# Fitting a minibinder to acetyltransferase YpeA

This site on acetyltransferase YpeA mixes charged side chains, exposed backbone groups and nonpolar patches, mostly on loops. A partner must cover the nonpolar surface while replacing the water it strips from polar groups. Here a 72-residue minibinder meets that problem with two helices and a tail.

Target sequence: MSTLAIAPITDADVEPVVALWDRCGLIRPWNNPRADIALARRGQDSTILIGRDGGKIVASAMVGHDGHRGWFYYVSVDPARQKSGFGRAIMQAGEAWLRERGVVKAQLLVRPENTQVQKFYESIGYGEQPIVMMTHWLDGRDRPV

Starting binder: MTLLEQLALVKAASAKVNIAIAAVEDEEERQGRSTPEQRAEKAGLEEIAAVLRERRDDLFWELGRDDFEQSP

Co-folded model of the target and the binder:
Amino acid sequence: MSTLAIAPITDADVEPVVALWDRCGLIRPWNNPRADIALARRGQDSTILIGRDGGKIVASAMVGHDGHRGWFYYVSVDPARQKSGFGRAIMQAGEAWLRERGVVKAQLLVRPENTQVQKFYESIGYGEQPIVMMTHWLDGRDRPV
Amino acid sequence: MTLLEQLALVKAASAKVNIAIAAVEDEEERQGRSTPEQRAEKAGLEEIAAVLRERRDDLFWELGRDDFEQSP
């Protein structure tokens, strides 16, 4: 099993991380992933962890807290490296990051049809909660939620 | 075929293309160089990936899937 080297994102990592997200199908042309990275890096309440295998960025997790709960976004493992334990490794690092900051519960979102993603999170200790997520775009975009 | 079914197929195809690109890149790294044949193969795969990405983005738009995806 390859060892994943995990560290916070640097300026040089931004474009490679966006490329990773694109390979993982996480990019939308109407969203701005570079702005998302910049916002996550502001302050001390959130960060982006990146995982390297042999120098190549193959995993990421955006992790932060809102003063109450931990949250994950943009959790990704390169398709060529899936099922290699890297998803567990990056999540363990994000959970450690949260624990060090006093966060006691972490949360994330999975679409209901993504049963393989649900099974992954169950395998590392997450449980489904039956809630409805309510959303609203704050930037005036003409999209339903 | 529903839009969700089309999205699933496009995502599966995209993953296979990206795995193939990564395999070429892994061999280039092992060799310490890139051959003209490898560059041509990668360029063709990248064109296919771009076509699949465009279809995926259209399906996300039609489905209202603006975020929340993960690929752990």

All structures and outcomes are computed, and none is confirmed by experiment. Each mutant is made from and compared with the working design, the best binder so far.

## K11I + D57L + F60W

On the binder's first helix, Lys11 grazes target Asn114. On the second, Asp57 rests against target Pro29, and Phe60 against target Arg28 and Trp30. With these edits, the predicted hold loosens sharply. No reliable pose emerges, and the blame cannot be divided.

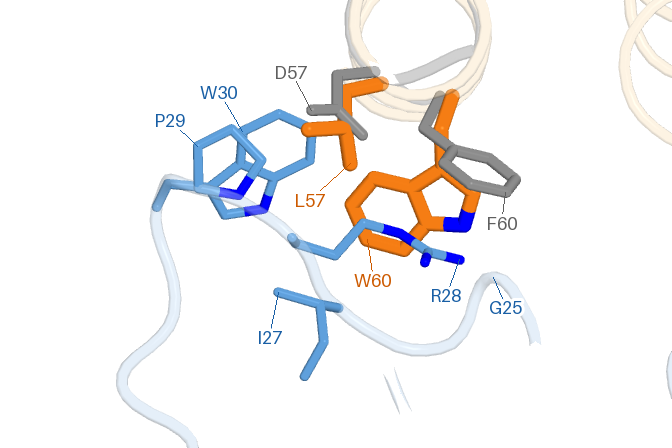
F60W and D57L overlaid on the earlier pose near target Arg28, Pro29 and Trp30, with old side chains gray, new ones orange and target residues blue. In every panel, a dashed line is a polar contact in that particular model; the text counts only contacts that most of the models share.

## K11Q + W61E + Q70W

Besides Lys11, this mutant replaces Trp61, which lies against target Trp30 and Arg143, and the tail's Gln70, which touches target Val75 and hydrogen-bonds to target Tyr121 and the Leu109 backbone. The computed binding outcome is a large loss. Placement becomes uncertain, perhaps through lost aromatic packing or lost hydrogen bonds.

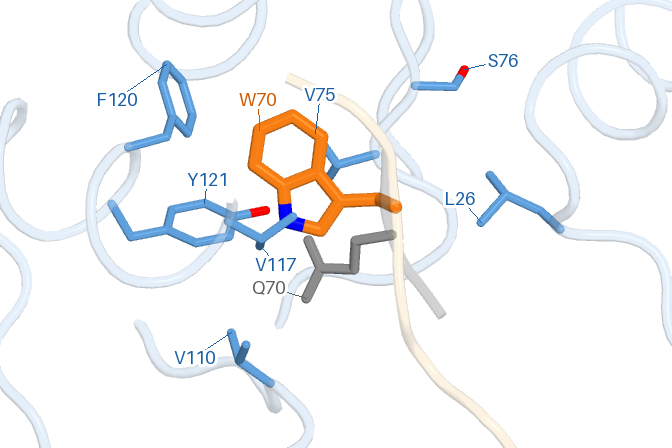
Q70W among target Val75, Phe120 and Tyr121.

## R65Y

Binder Arg65, in the tail, forms a salt bridge with target Glu113 and a backbone hydrogen bond to target Arg28, while lying against the target's like-charged Arg111. Tyrosine is expected to weaken binding greatly. Losing the salt bridge may outweigh relieving the repulsion in this setting, though there is no dependable pose to inspect.

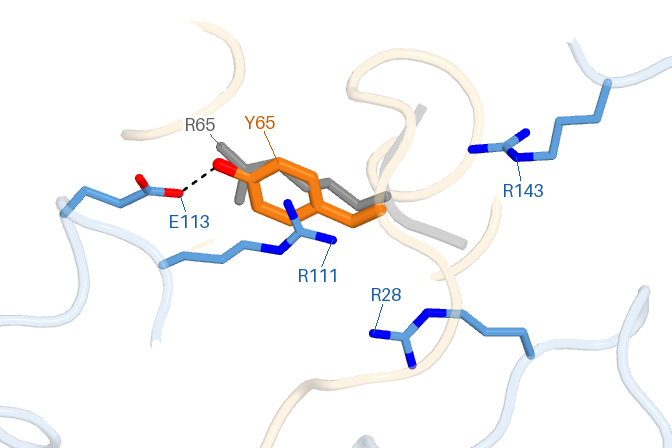
R65Y beside target Arg28, Arg111 and Glu113.

## R53E

Arg53, on the binder's second helix, forms a salt bridge with target Asp22. For R53E, predicted binding is far lower. The mutant finds no settled position, plausibly because an attractive pair becomes two neighboring negative charges.

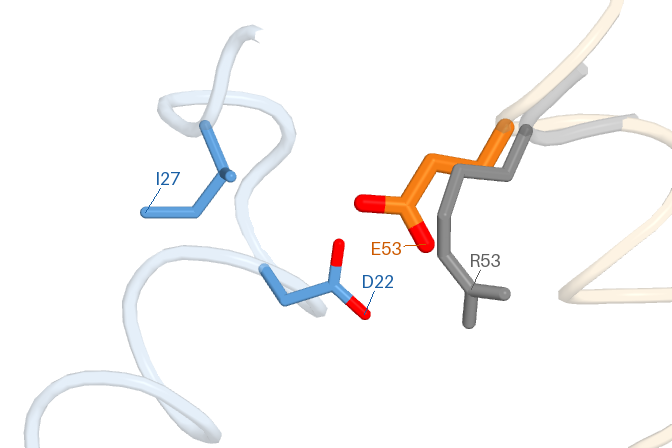
R53E overlaid on the earlier pose near target Asp22 and Ile27.

## R65Y + E69W + Q70Y

In the binder's tail, Arg65 pairs with target Glu113, Glu69 with target Arg28 and Arg111, and Gln70 with target Leu109 and Tyr121. The mutant shows much poorer modelled binding. Its geometry is unresolved, but aromatic rings are probably poor substitutes for this whole polar network.

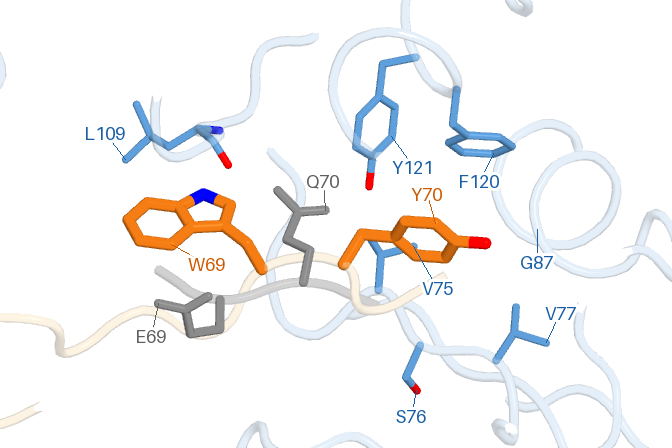
Q70Y and E69W with target Val75, Leu109 and Tyr121.

## F68M

Phe68, in the binder's tail, covers target Leu109 and Met133. With methionine, the binder is predicted to hold the target less firmly. Met68 settles against target Tyr73, while binder Asp66 loses its backbone hydrogen bond to target Asn31 and its salt bridge to target Arg143. A rigid ring may position the tail better than a flexible chain.

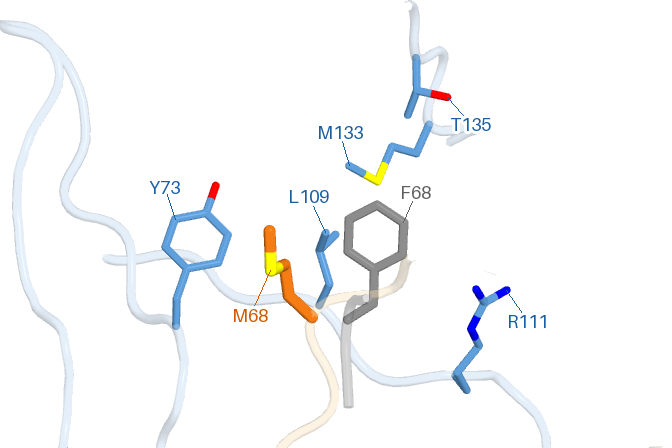
F68M among target Tyr73, Leu109 and Met133.

## R65K + D66P + F68Y

Between binder Arg65 and Phe68, both also replaced, Asp66 engages target Trp30, Asn31, Trp137 and Arg143. With these edits, the modelled hold slackens greatly, leaving no credible pose. Proline removes a charge and restricts the backbone, making it a suspect, although its effect is not isolated.

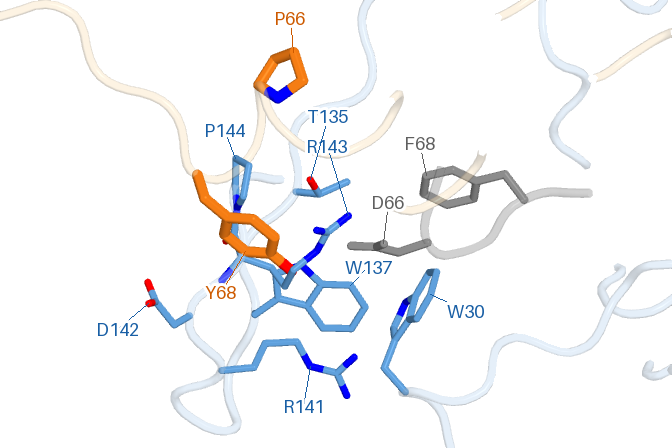
D66P and F68Y overlaid on the earlier pose near target Trp30, Trp137 and Arg143.

## R53K + F68I + S71L

Binder Arg53 pairs with target Asp22, and Phe68 covers target Leu109 and Met133. Near the tail's tip, Ser71 touches target Cys24 and makes backbone-to-backbone hydrogen bonds with target Val75 and Val77. Against the working design, the predicted result is a heavy loss of binding. The complex is poorly defined, and crowding by leucine is only one possible cause.

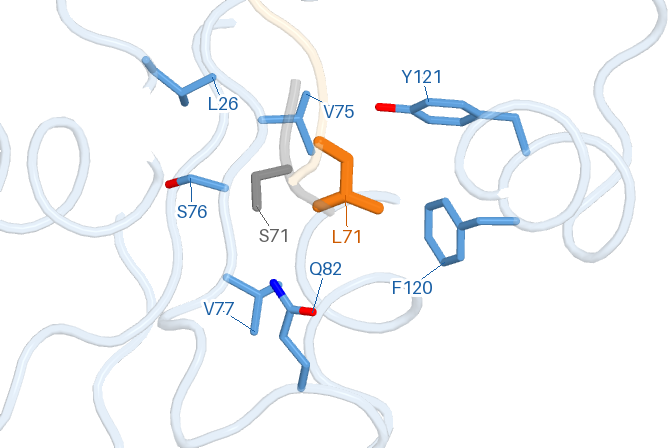
S71L beside target Val75, Ser76 and Val77.

## N18Y + R65Y + S71A

Asn18, on the binder's first helix, touches target Arg23 and hydrogen-bonds to its backbone. Binder Arg65 pairs with target Glu113, and binder Ser71 lies along target Val75 and Val77. These edits are expected to strengthen binding, and all three enter the working design.

Tyr18 spans target Arg23 and Pro79. Tyr65 keeps the backbone bond to target Arg28, lies against target Arg111 and hydrogen-bonds to target Glu113. Ala71 preserves serine's contacts, while binder Asp26 loses a salt bridge to target Arg81. Broader packing and reduced repulsion may both help, but no edit can claim the gain alone. R65Y is strongly unfavorable by itself, so its effect appears to depend on its companions.

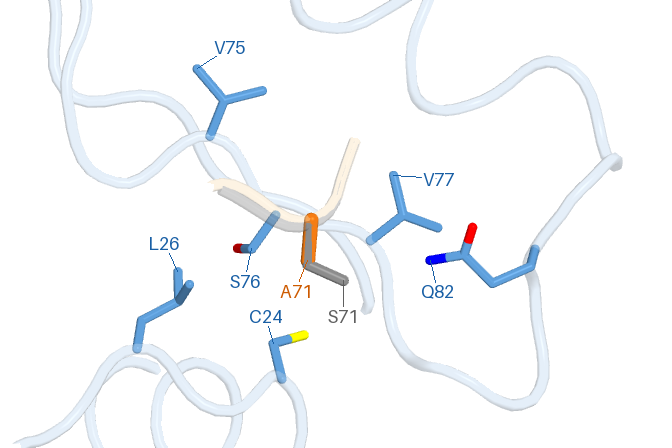
S71A beside target Cys24, Val75 and Val77.

## D57I

Binder Asp57 rests against target Pro29. For D57I, computed binding is far lower than for the new working design, with no trustworthy pose. The contacts do not explain this, since a nonpolar side chain would seem a reasonable neighbor for proline.

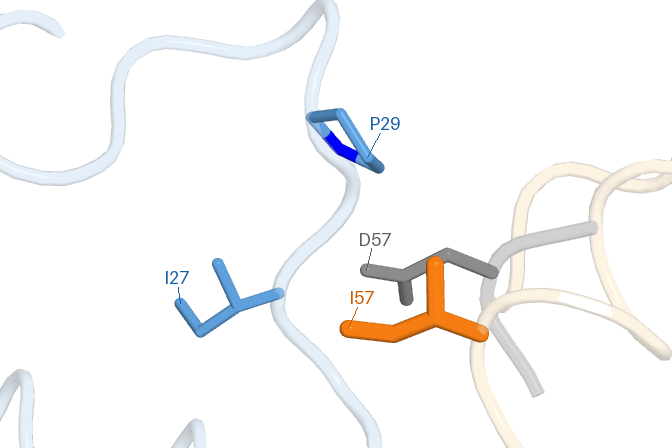
D57I near target Ile27 and Pro29.

## R53F

Binder Arg53 offers target Asp22 both packing and an opposite charge. The phenylalanine mutant shows much poorer predicted binding and cannot be placed reliably. Together with R53E, this suggests that the position needs its positive charge, which bulk cannot replace.

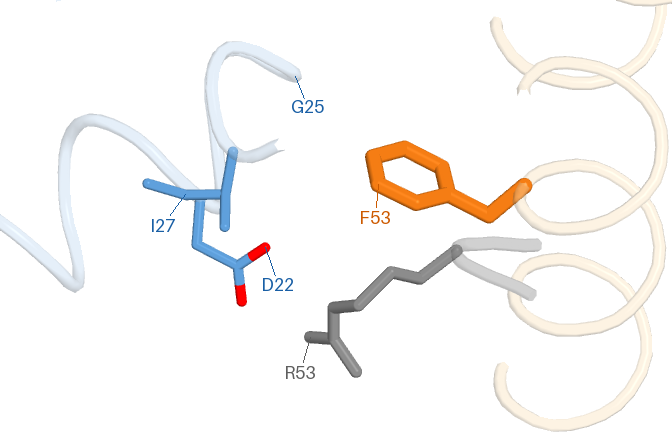
R53F near target Asp22, Gly25 and Ile27.

## Y18A

Binder Tyr18 lies across target Arg23 and Pro79. With alanine, the binder is modelled as holding far less firmly. No clear arrangement emerges, and a methyl group is presumably too small to bridge those residues.

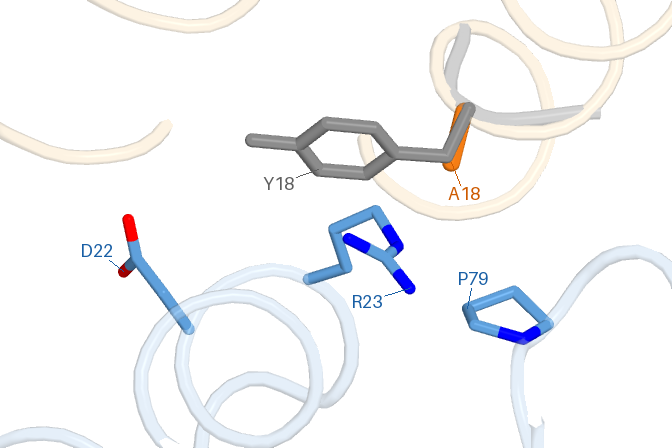
Y18A beside target Arg23 and Pro79.

## Y18Q + A22M + W61F

On the binder's first helix, Tyr18 covers target Arg23 and Pro79, and Ala22 brushes target Lys56 and Ala80. Binder Trp61 meets target Trp30 and Arg143. With these edits, the predicted hold loosens severely and the pose is uncertain. Reduced aromatic surface or added bulk at position 22 could each contribute.

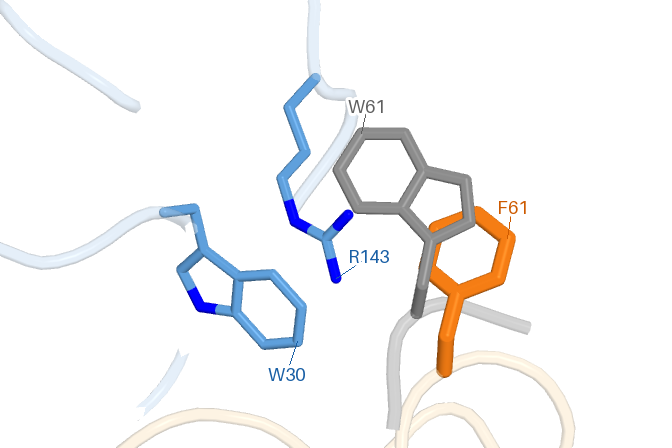
W61F beside target Trp30 and Arg143.

## Y18S

Serine keeps a hydroxyl but removes the ring that binder Tyr18 lays on target Arg23 and Pro79. The computed binding outcome is a large loss. Ser18 reaches only Pro79, and hydrogen bonds disappear between binder Arg56 and target Asp22 and between binder Tyr65 and target Arg28. Despite new bonds from binder Asp66, the ring seems to seat the whole binder better.

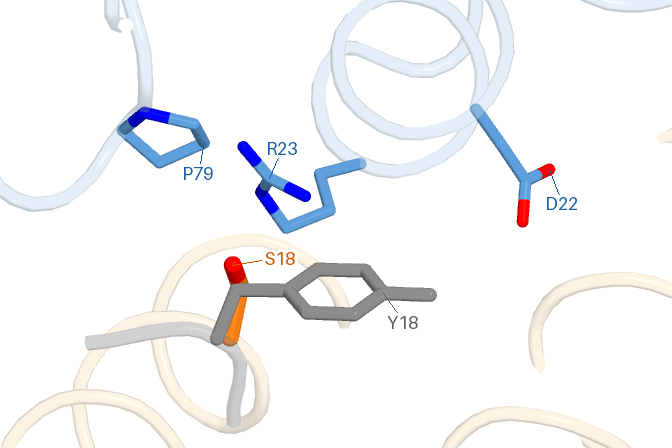
Y18S near target Asp22, Arg23 and Pro79.

## E25L + R53I + W61K

Glu25, on the binder's first helix, forms a salt bridge with target Lys56, as binder Arg53 does with target Asp22. Binder Trp61 lies against target Trp30 and Arg143. The expectation is that these edits weaken binding greatly. No convincing complex results, possibly because two ion pairs and an aromatic contact go at once.

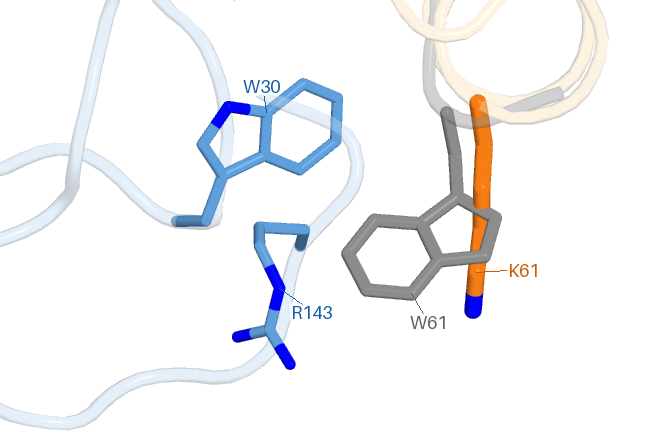
W61K, from the triple mutant, near target Trp30 and Arg143.

## W61K

Here only binder Trp61 changes, a residue that packs against target Trp30 and Arg143 and makes a backbone hydrogen bond to the latter. For W61K, predicted binding is lower. Lys61 touches target Pro29 and Trp30 but gives up Arg143, and binder Asp66 loses packing against target Trp30 and Arg143. Lysine's hydrocarbon stem probably replaces part of the ring, while its charge suits a neighboring arginine poorly.

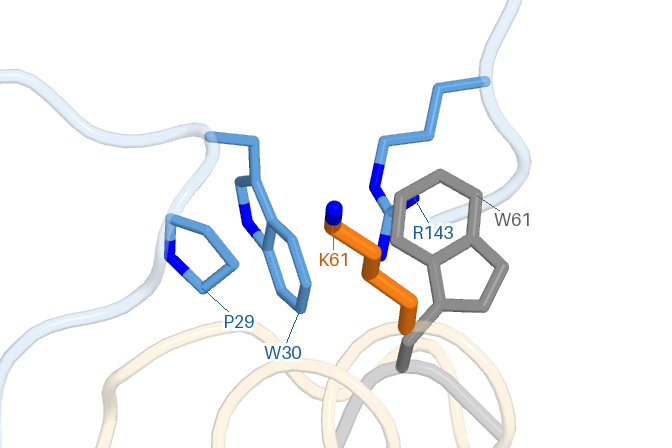
W61K with target Pro29, Trp30 and Arg143.

## I19V + E69R + Q70F

Ile19, on the binder's first helix, covers target Pro79 and Ala80. In the tail, Glu69 bridges target Arg28 and Arg111, and Gln70 hydrogen-bonds to target Leu109 and Tyr121. The mutant shows far poorer computed binding. Val19 scarcely reaches its partners, Arg69 faces like charges, and Phe70 keeps the packing without the hydrogen bonds. Charge reversal is a likely contributor, though all three edits may cost something.

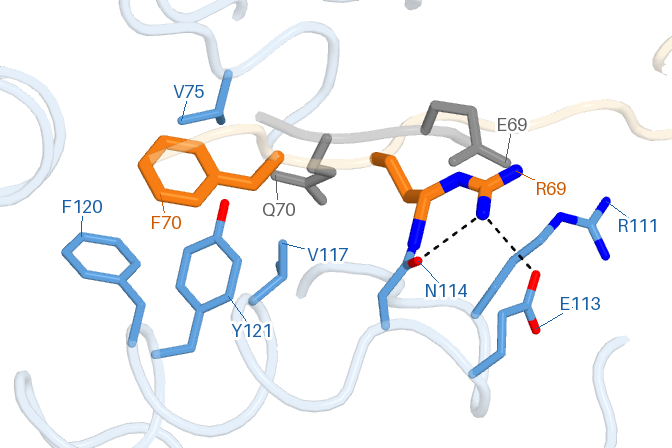
Q70F and E69R among target Val75, Arg111 and Tyr121.

## Y18F + E69H + A71M

Binder Tyr18 spans target Arg23 and Pro79, Glu69 pairs with target Arg28 and Arg111, and Ala71 fits against target Cys24, Val75 and Val77. The edited binder is predicted to hold much less firmly. Phe18 retains only Arg23, and neither His69 nor Met71 keeps a lasting contact. Lost charge or added bulk may dislodge the tail.

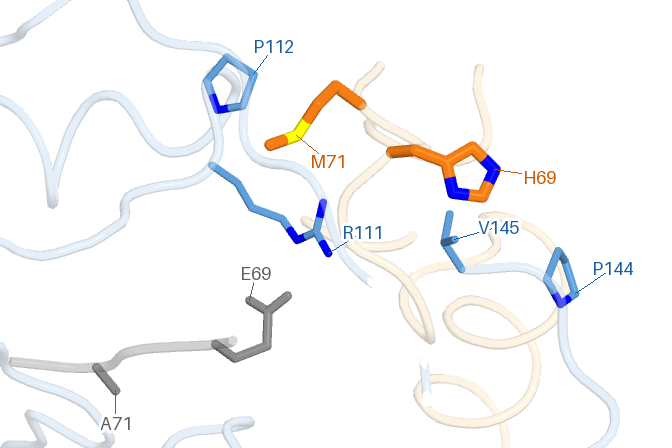
E69H and A71M near target Arg111, Pro112 and Pro144, with the old binder overlaid on the new pose.

## F60Y

Binder Phe60 sets its ring against target Arg28 and Trp30, and tyrosine adds a hydroxyl to that ring. With F60Y, the predicted hold tightens, and the edit joins the working design. Tyr60 keeps both contacts and gains a hydrogen bond to the backbone of target Gly25. Elsewhere, binder Phe68 trades packing on target Tyr73 for Arg111, and binder Asp66 loses packing on target Arg143. The likely benefit is a polar bond added without sacrificing the aromatic fit.

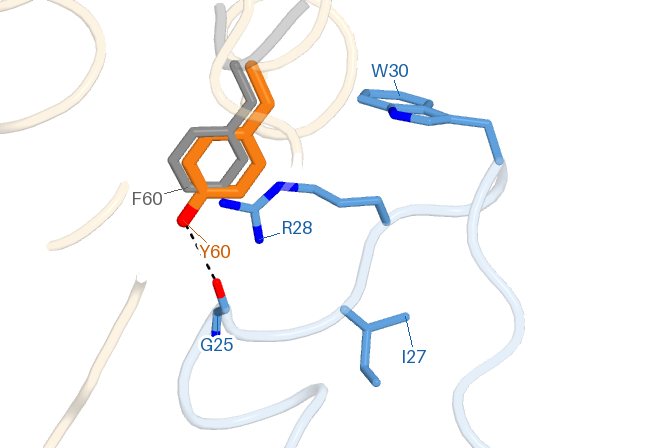
F60Y beside target Gly25, Arg28 and Trp30.

## N18Y + F60Y + R65Y + S71A

The best design overall carries these four edits. Its interface is modelled with confidence, and its predicted binding is far better than that of the starting binder.

Final binder: MTLLEQLALVKAASAKVYIAIAAVEDEEERQGRSTPEQRAEKAGLEEIAAVLRERRDDLYWELGYDDFEQAP

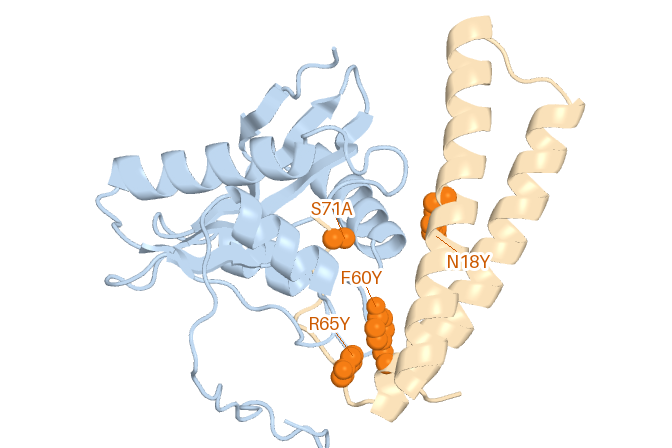
The final complex, with the target pale blue, the binder pale orange and the side chains changed by N18Y + F60Y + R65Y + S71A as orange spheres.

## What YpeA asks of a binder

On the binder's helices, the predictions favor broad aromatic side chains: Tyr18 across target Arg23 and Pro79, Trp61 against target Trp30 and Arg143, and Tyr60 against target Arg28 and Trp30, within bonding reach of the Gly25 backbone. They also favor positive charge opposite target Asp22, supplied by binder Arg53 and the unedited Arg56. Binder Asp57 is preferred to isoleucine, for reasons that remain unclear.

In the tail, they favor the ring of Phe68 over target Leu109 and Met133. Evidence from combined edits, which is less direct, supports acidic Asp66 and Glu69 facing the target's arginines, a hydrogen-bonding Gln70, and a small residue at position 71, where the two backbones meet. Binder Tyr65 is supported only in the company of Tyr18 and Ala71.

The predictions disfavor removing or reversing the charges at binder positions 53 and 69, giving up the rings at 18, 61 and 68, and loading the end of the tail with bulky side chains. They favor keeping the existing fit and extending it to a nearby nonpolar surface or backbone group.